# Fitting a helical minibinder to a ferredoxin

How can a small protein grip a surface where acidic and amide side chains, which are comfortable in water, lie beside hydrophobic ones? This site on a ferredoxin from Actinomycetes poses that problem for an 83-residue minibinder.

Target sequence: MSKVSADRELCIQAGNCVMVASEVFDQDDDGIVVVLTEDVDGQPADHAREAVKLCPASALTLQG

Starting binder sequence: SLAMKAELRRRLSLLKIAHRRWQRKAAKAAHHPKIDDVLDQLRKIGEDMAAVERSDDEDELARILFTIGMRINTIYTLLKAMQ

A model of the two together, with the target as the first chain:
């Protein structure tokens, strides 16, 4: 079981996190990341891990 | 499907907001050593957005939208690399 968090101030609005992990992340009306579920396992955790790797601003964190 | 096309259009709308934000950031960084590369990426984002408007293929739309996001990542990295 892994825990997801996001720093909305670091988000650069690229939206790739939603494209690779739409079950974990969304964007609000300004394009800033929203975490849909903080606890992830299995395939959702794999997708969240890829989203973390894709974000150059380090706005996303996956612990566990 | 209709739901997928609606979601992709929402992604496009959000990317238009991001594109405009990064154009403004680039204007403030006019003397940055990598500014020509940044402006090239911004131009390519504009071309990609025009291609999305003309496309009827959901898979192509998704790929282009993902590419735009990666160009924003590149712009961020280019501007940060000289800090």
């Amino acid at each position: 079981m892994s825990k997801v968090s996001a720093d909305r101030e670091l988000c650069i609005q690229a939206g790739n996190c939603v494209m690779v992990a739409s079950e974990v992340f969304d964007q609000d009306d300004d394009g800033i990341v929203v975490v849909l579920t903080e606890d992830v396992d299995g395939q959702p955790a794999d997708h969240a891990r890829e989203a973390v790797k894709l974000c150059p601003a380090s706005a996303l964190t996956l612990q566990g | 499907s209709l739901a997928m096309k609606a979601e992709l259009r929402r992604r496009l709308s959000l990317l238009k907001i991001a594109h405009r934000r990064w154009q403004r950031k680039a204007a403030k960084a006019a003397h940055h050593p990598k500014i020509d590369d940044v402006l090239d990426q911004l131009r390519k984002i504009g071309e990609d957005m025009a291609a999305v408007e003309r496309s009827d293929d959901e898979d192509e739309l998704a790929r282009i939208l993902f590419t735009i996001g990666m160009r924003i990542n590149t712009i961020y990295t280019l501007l940060k690399a000289m800090q």

All structures, and all verdicts on whether binding rises, falls or holds, are computed rather than measured. Every mutation is in the binder, and each mutant is compared with the parent sequence, the best design up to that point.

## Methionine 70 to lysine

Problem: What does a positive charge do at this helix 3 position?

Solution: Predicted binding is greatly reduced. Lysine keeps a backbone hydrogen bond to the target's Asn16 but loses methionine's packing against Asn16 and Leu54. A charged tip probably suits the leucine's surroundings poorly.

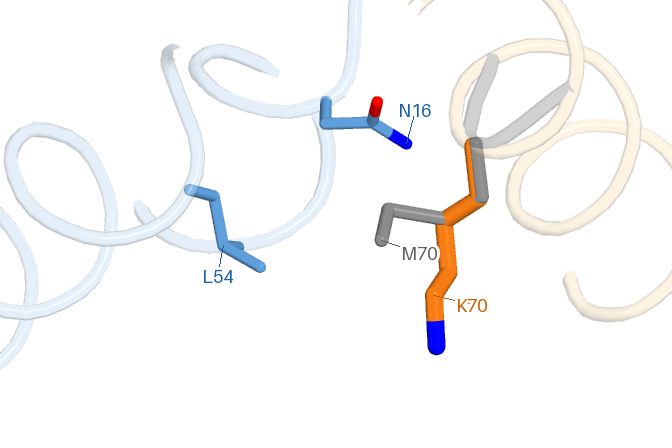
Methionine 70 (gray) to lysine (orange), with target Asn16 and Leu54 in blue. Only one of the repeated predictions is pictured each time, with dashes for its possible hydrogen bonds; the text counts only contacts that most of the models share.

## Tyrosine 76 to methionine

Problem: Can a flexible chain replace this ring on helix 3?

Solution: Predicted binding is far weaker. Tyrosine rests against the target's Ile12, Pro56 and Ala57, a patch that may need a broad, rigid partner. The mutant cannot be placed reliably.

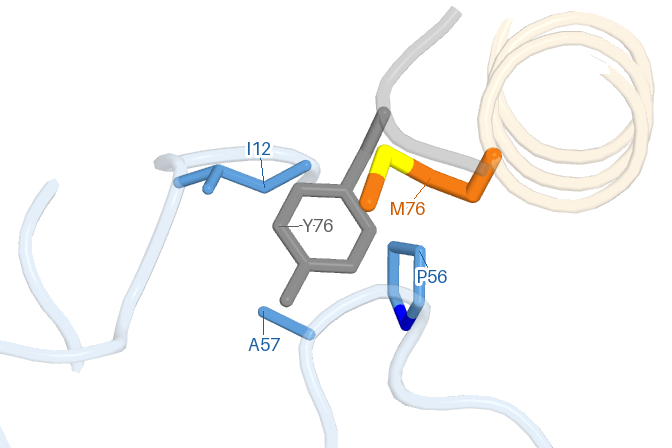
Tyrosine 76 to methionine, beside target Ile12, Pro56 and Ala57.

## Asparagine 73 to phenylalanine

Problem: How does an aromatic ring compare with an amide here on helix 3?

Solution: It sharply reduces predicted binding. The ring touches more of the target, including Ile12, Ala14 and Asn16, but asparagine's hydrogen bond to the Leu54 backbone disappears. The binder's Met70 also loses its hold on target Asn16, suggesting that the bulk displaces a neighbor.

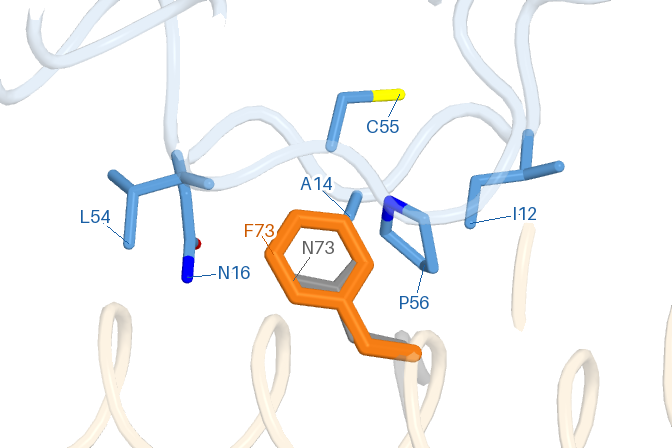
Asparagine 73 to phenylalanine, among target Ile12, Ala14, Asn16, Leu54 and Pro56.

## Isoleucine 17 to asparagine, arginine 21 to tyrosine, tryptophan 22 to isoleucine, glycine 69 to serine

Problem: What follows from three mutations on helix 1 and one on helix 3?

Solution: Predicted binding is much weaker, with no dependable bound structure. In the parent sequence, Arg21 and Trp22 hydrogen-bond to target Gln13 and Ile12, respectively. Replacing them may matter, but no mutation is isolated.

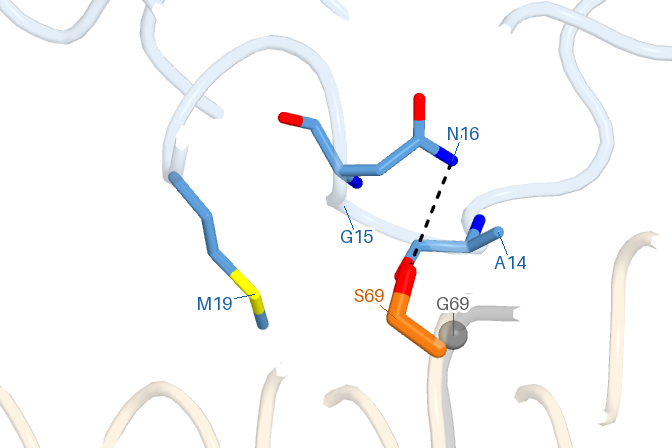
Glycine 69 to serine, near target Ala14, Gly15, Asn16 and Met19.

## Asparagine 73 to alanine

Problem: What if this helix 3 side chain shrinks to a methyl group?

Solution: Predicted binding is improved, and alanine enters the parent sequence. It still touches target Pro56 but gives up the hydrogen bond to Leu54, while binder Met70 loses its packing against target Asn16. These losses do not explain the gain, though a methyl group may be easier to bury than an amide.

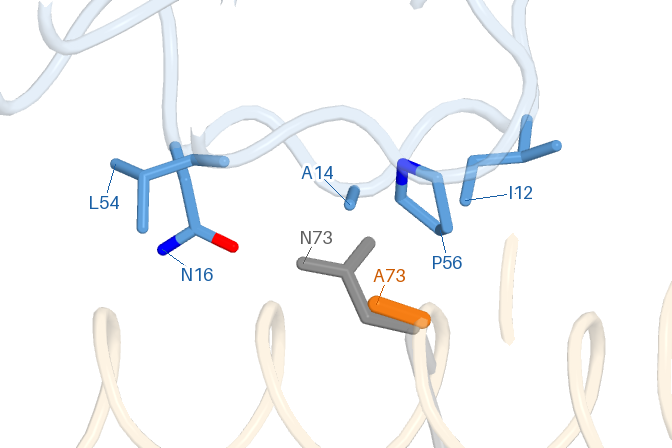
Asparagine 73 to alanine, with target Asn16, Leu54 and Pro56.

## Alanine 18 to leucine, arginine 21 to tryptophan, alanine 62 to tryptophan, phenylalanine 66 to methionine

Problem: How do these hydrophobic replacements on helices 1 and 3 fare?

Solution: They leave predicted binding greatly reduced and the complex uncertain. In the parent sequence, Ala18 and Arg21 meet target Gln13, while Phe66 covers target Asn16, Val20 and Leu54. Crowding, lost arginine hydrogen bonds or the missing phenyl ring could each contribute.

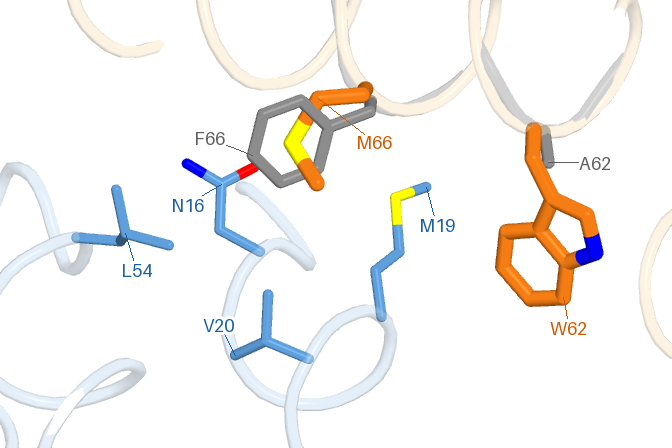
Phenylalanine 66 to methionine and alanine 62 to tryptophan, with target Asn16, Met19, Val20 and Leu54.

## Tryptophan 22 to phenylalanine

Problem: What does a smaller aromatic group do on helix 1?

Solution: Predicted binding becomes far weaker. Tryptophan lies against the target's Ile12 and hydrogen-bonds to its backbone. Phenylalanine has no ring NH to donate and only grazes that residue, so both reach and bonding probably count.

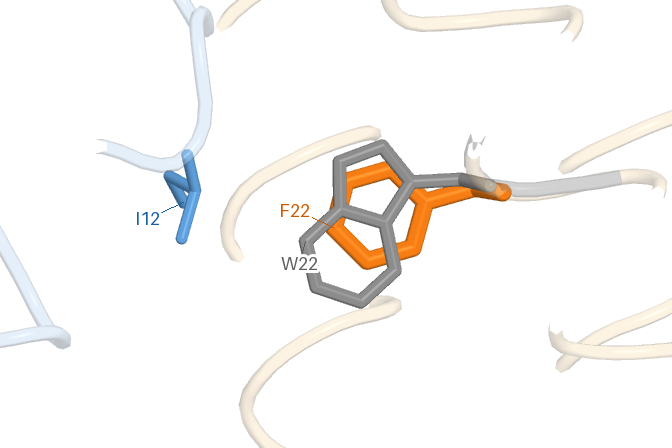
Tryptophan 22 to phenylalanine, next to target Ile12.

## Arginine 11 to alanine

Problem: What happens when this charged helix 1 side chain is trimmed?

Solution: Predicted binding is severely reduced, and no trustworthy placement emerges. Arginine forms a salt bridge with the target's Asp26, hydrogen-bonds to Gln27 and leans on Val18 and Met19. Alanine lacks the charge and presumably the length for these jobs.

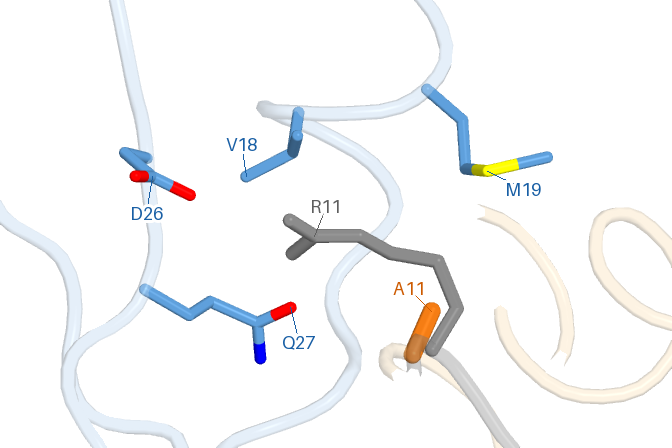
Arginine 11 to alanine, overlaid on the parent's pose, with target Val18, Met19, Asp26 and Gln27.

## Arginine 10 to proline, leucine 15 to valine, isoleucine 17 to histidine, arginine 21 to leucine

Problem: How do these helix 1 mutations act together?

Solution: The mutant has much weaker predicted binding. Histidine gains a hydrogen bond to the target's Asp30 backbone, but the arginines' links to target Asp26, Gln27, Cys11 and Gln13 go, as does leucine's contact with Ala14. Proline may also distort the helix, and the causes cannot be separated.

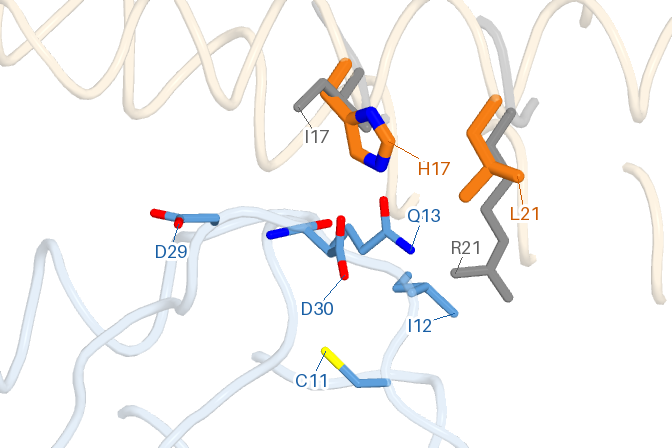
Isoleucine 17 to histidine and arginine 21 to leucine, with target Cys11, Gln13 and Asp30.

## Tyrosine 76 to glycine

Problem: What if this helix 3 position has no side chain?

Solution: Predicted binding is greatly reduced, with no settled binding geometry. Glycine offers nothing to cover the target's Ile12, Pro56 and Ala57. Together with the methionine mutant, this suggests that the ring matters.

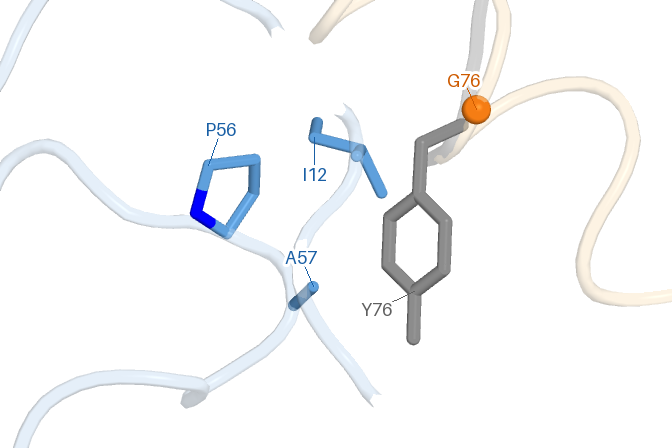
Tyrosine 76 to glycine, facing target Ile12, Pro56 and Ala57.

## Leucine 15 to phenylalanine

Problem: Does a larger hydrophobic group suit this spot on helix 1?

Solution: Predicted binding is far weaker. Both side chains touch the target's Ala14, so the contacts leave the result unexplained.

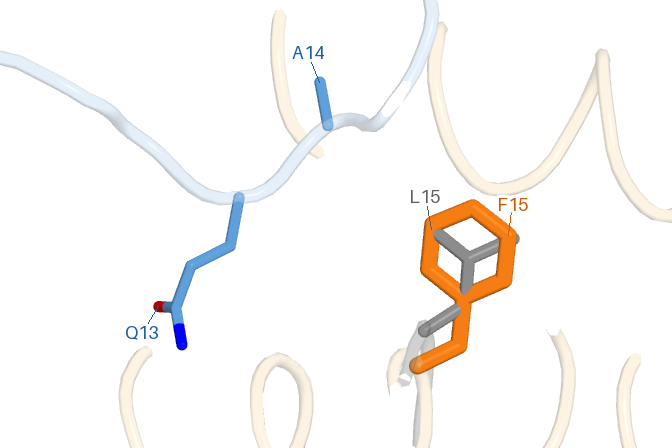
Leucine 15 to phenylalanine, beside target Gln13 and Ala14.

## Phenylalanine 66 to serine

Problem: How does a small polar residue perform here on helix 3?

Solution: It makes predicted binding much weaker. Phenylalanine covers the target's Asn16, Val20 and Leu54, whereas serine merely brushes Asn16. The binder's Arg11 and Met70 lose polar contacts too, so the ring may steady the wider interface.

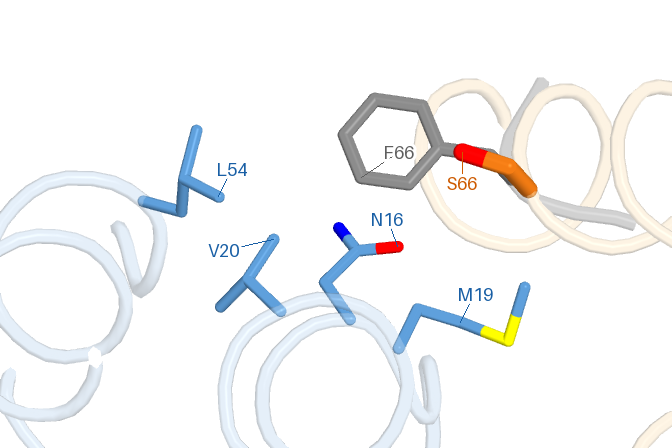
Phenylalanine 66 to serine, with target Asn16, Met19, Val20 and Leu54.

## Leucine 14 to valine, leucine 15 to phenylalanine, methionine 70 to valine, tyrosine 76 to valine

Problem: What comes of reshaping hydrophobic residues on helices 1 and 3?

Solution: Predicted binding is sharply reduced, and the binder's position is unresolved. The shorter valines may miss target Gln27, Asp29 and Gly31 from position 14, Leu54 from 70, and the Pro56 patch from 76. Phenylalanine at 15 is also unfavorable alone.

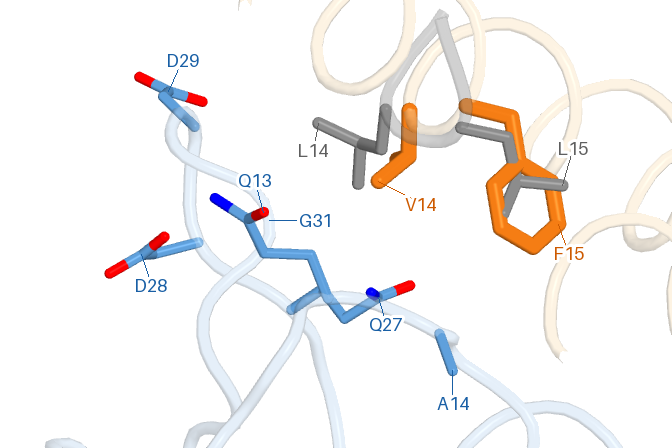
Leucine 14 to valine and leucine 15 to phenylalanine, with target Ala14, Gln27, Asp29 and Gly31.

## Lysine 25 to glutamate

Problem: What does reversing this charge on helix 1 do?

Solution: Predicted binding is stronger, and glutamate is carried forward. Neither residue makes lasting contact with the target, and binder Arg21 loses its packing against target Gln13. The contacts offer no explanation, though altered charge interactions within the binder might.

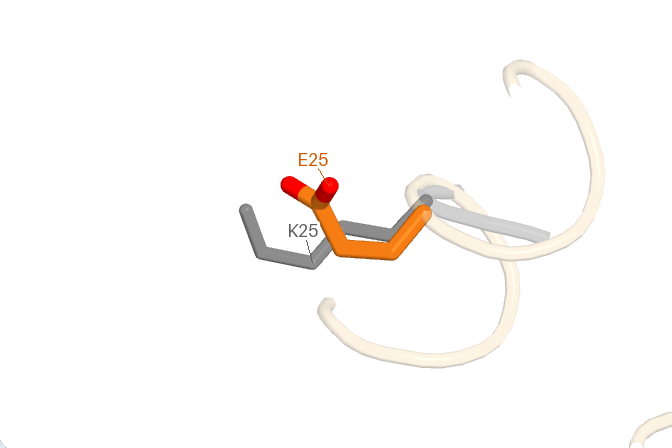
Lysine 25 to glutamate, with no target residue close enough to draw.

## Arginine 10 to alanine, leucine 15 to serine, tryptophan 22 to glutamate, isoleucine 72 to valine

Problem: How do these smaller side chains on helices 1 and 3 compare?

Solution: Predicted binding is greatly reduced, without a reliable complex. The mutations remove the arginine that pairs with target Asp26 and the tryptophan that holds Ile12, and shorten a side chain touching Ala14. Any of these could contribute.

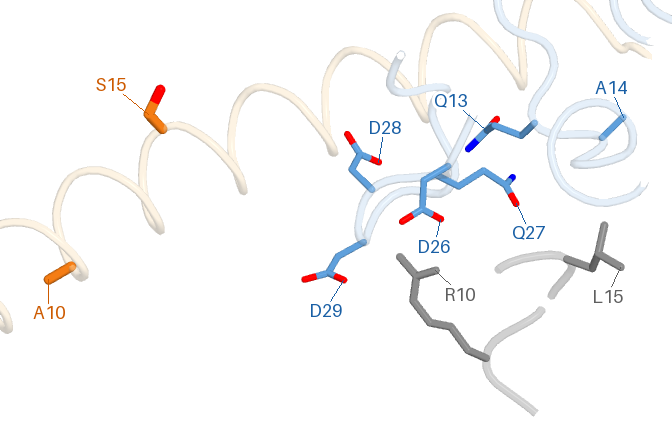
Arginine 10 to alanine and leucine 15 to serine, overlaid on the parent's pose, with target Ala14, Asp26 and Gln27.

## Alanine 73 to threonine

Problem: What does a short, branched side chain do here on helix 3?

Solution: Predicted binding is essentially unchanged, so alanine stays. Threonine keeps the contact with target Pro56 and adds Ile12, apparently fitting without a net benefit.

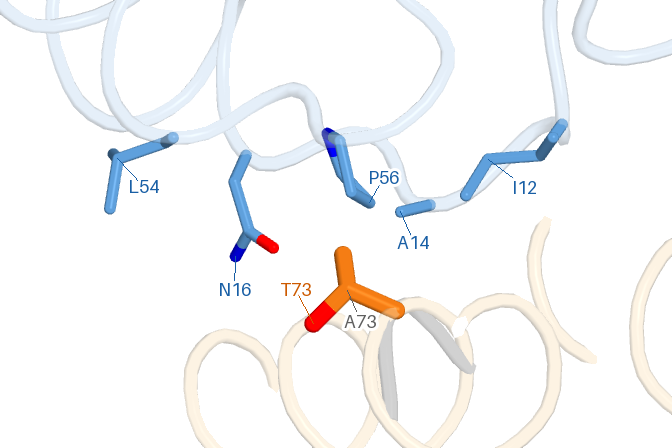
Alanine 73 to threonine, with target Ile12, Leu54 and Pro56.

## Alanine 29 to leucine, leucine 61 to methionine, phenylalanine 66 to tryptophan, alanine 73 to asparagine

Problem: What follows from one mutation on helix 1 and three on helix 3?

Solution: Predicted binding is improved, and all four are kept. Tryptophan retains the parent's contacts with target Asn16, Met19 and Leu54 and also reaches Val20, while binder Leu65 now meets target Met19. The restored asparagine touches target Pro56, and positions 29 and 61 make no persistent target contact. The broader ring may help, but its effect is not isolated.

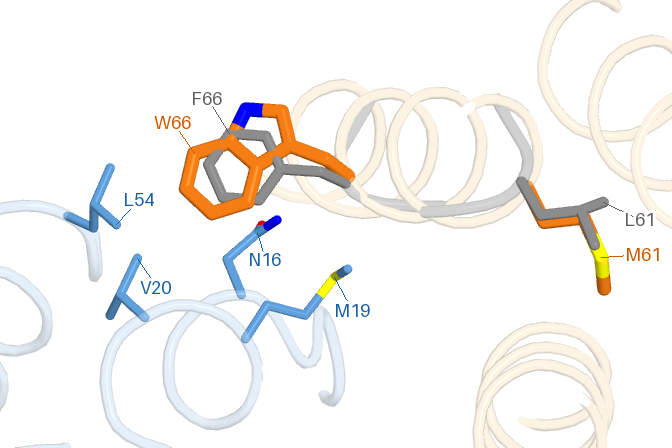
Phenylalanine 66 to tryptophan and leucine 61 to methionine, with target Asn16, Met19, Val20 and Leu54.

## What this target wants

The best design differs from the start by Glu25, Leu29, Met61 and Trp66. Its predicted binding is far stronger, and its interface is modelled with confidence.

Final binder sequence: SLAMKAELRRRLSLLKIAHRRWQREAAKLAHHPKIDDVLDQLRKIGEDMAAVERSDDEDEMARILWTIGMRINTIYTLLKAMQ

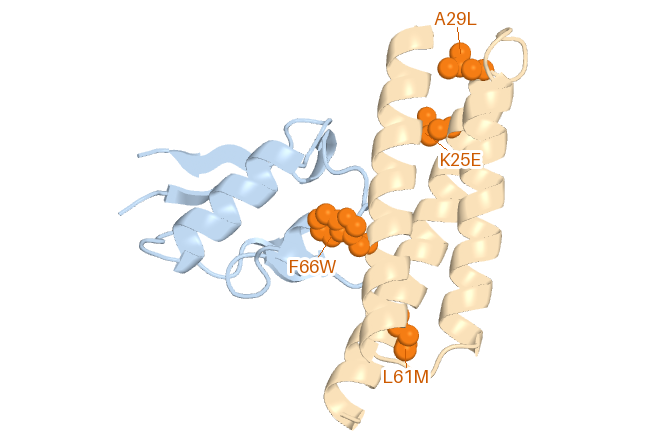
The final complex, with the target pale blue, the binder pale orange and side chains that differ from the start as orange spheres.

On helix 1, the predictions favor Arg11 pairing with target Asp26, Trp22 bonding to the target's Ile12 backbone, and leucine over phenylalanine at 15. Binder Arg10, Leu14 and Arg21 also engage the target, though they are changed only in groups.

On helix 3, they favor a large aromatic at 66 against target Met19, Val20 and Leu54, methionine at 70 beside Leu54, and tyrosine at 76 over Ile12, Pro56 and Ala57. Position 73 accommodates alanine, threonine or asparagine. The predictions argue against a bulky ring at 73, lysine at 70, and trimming the side chains at 11, 22, 66 or 76.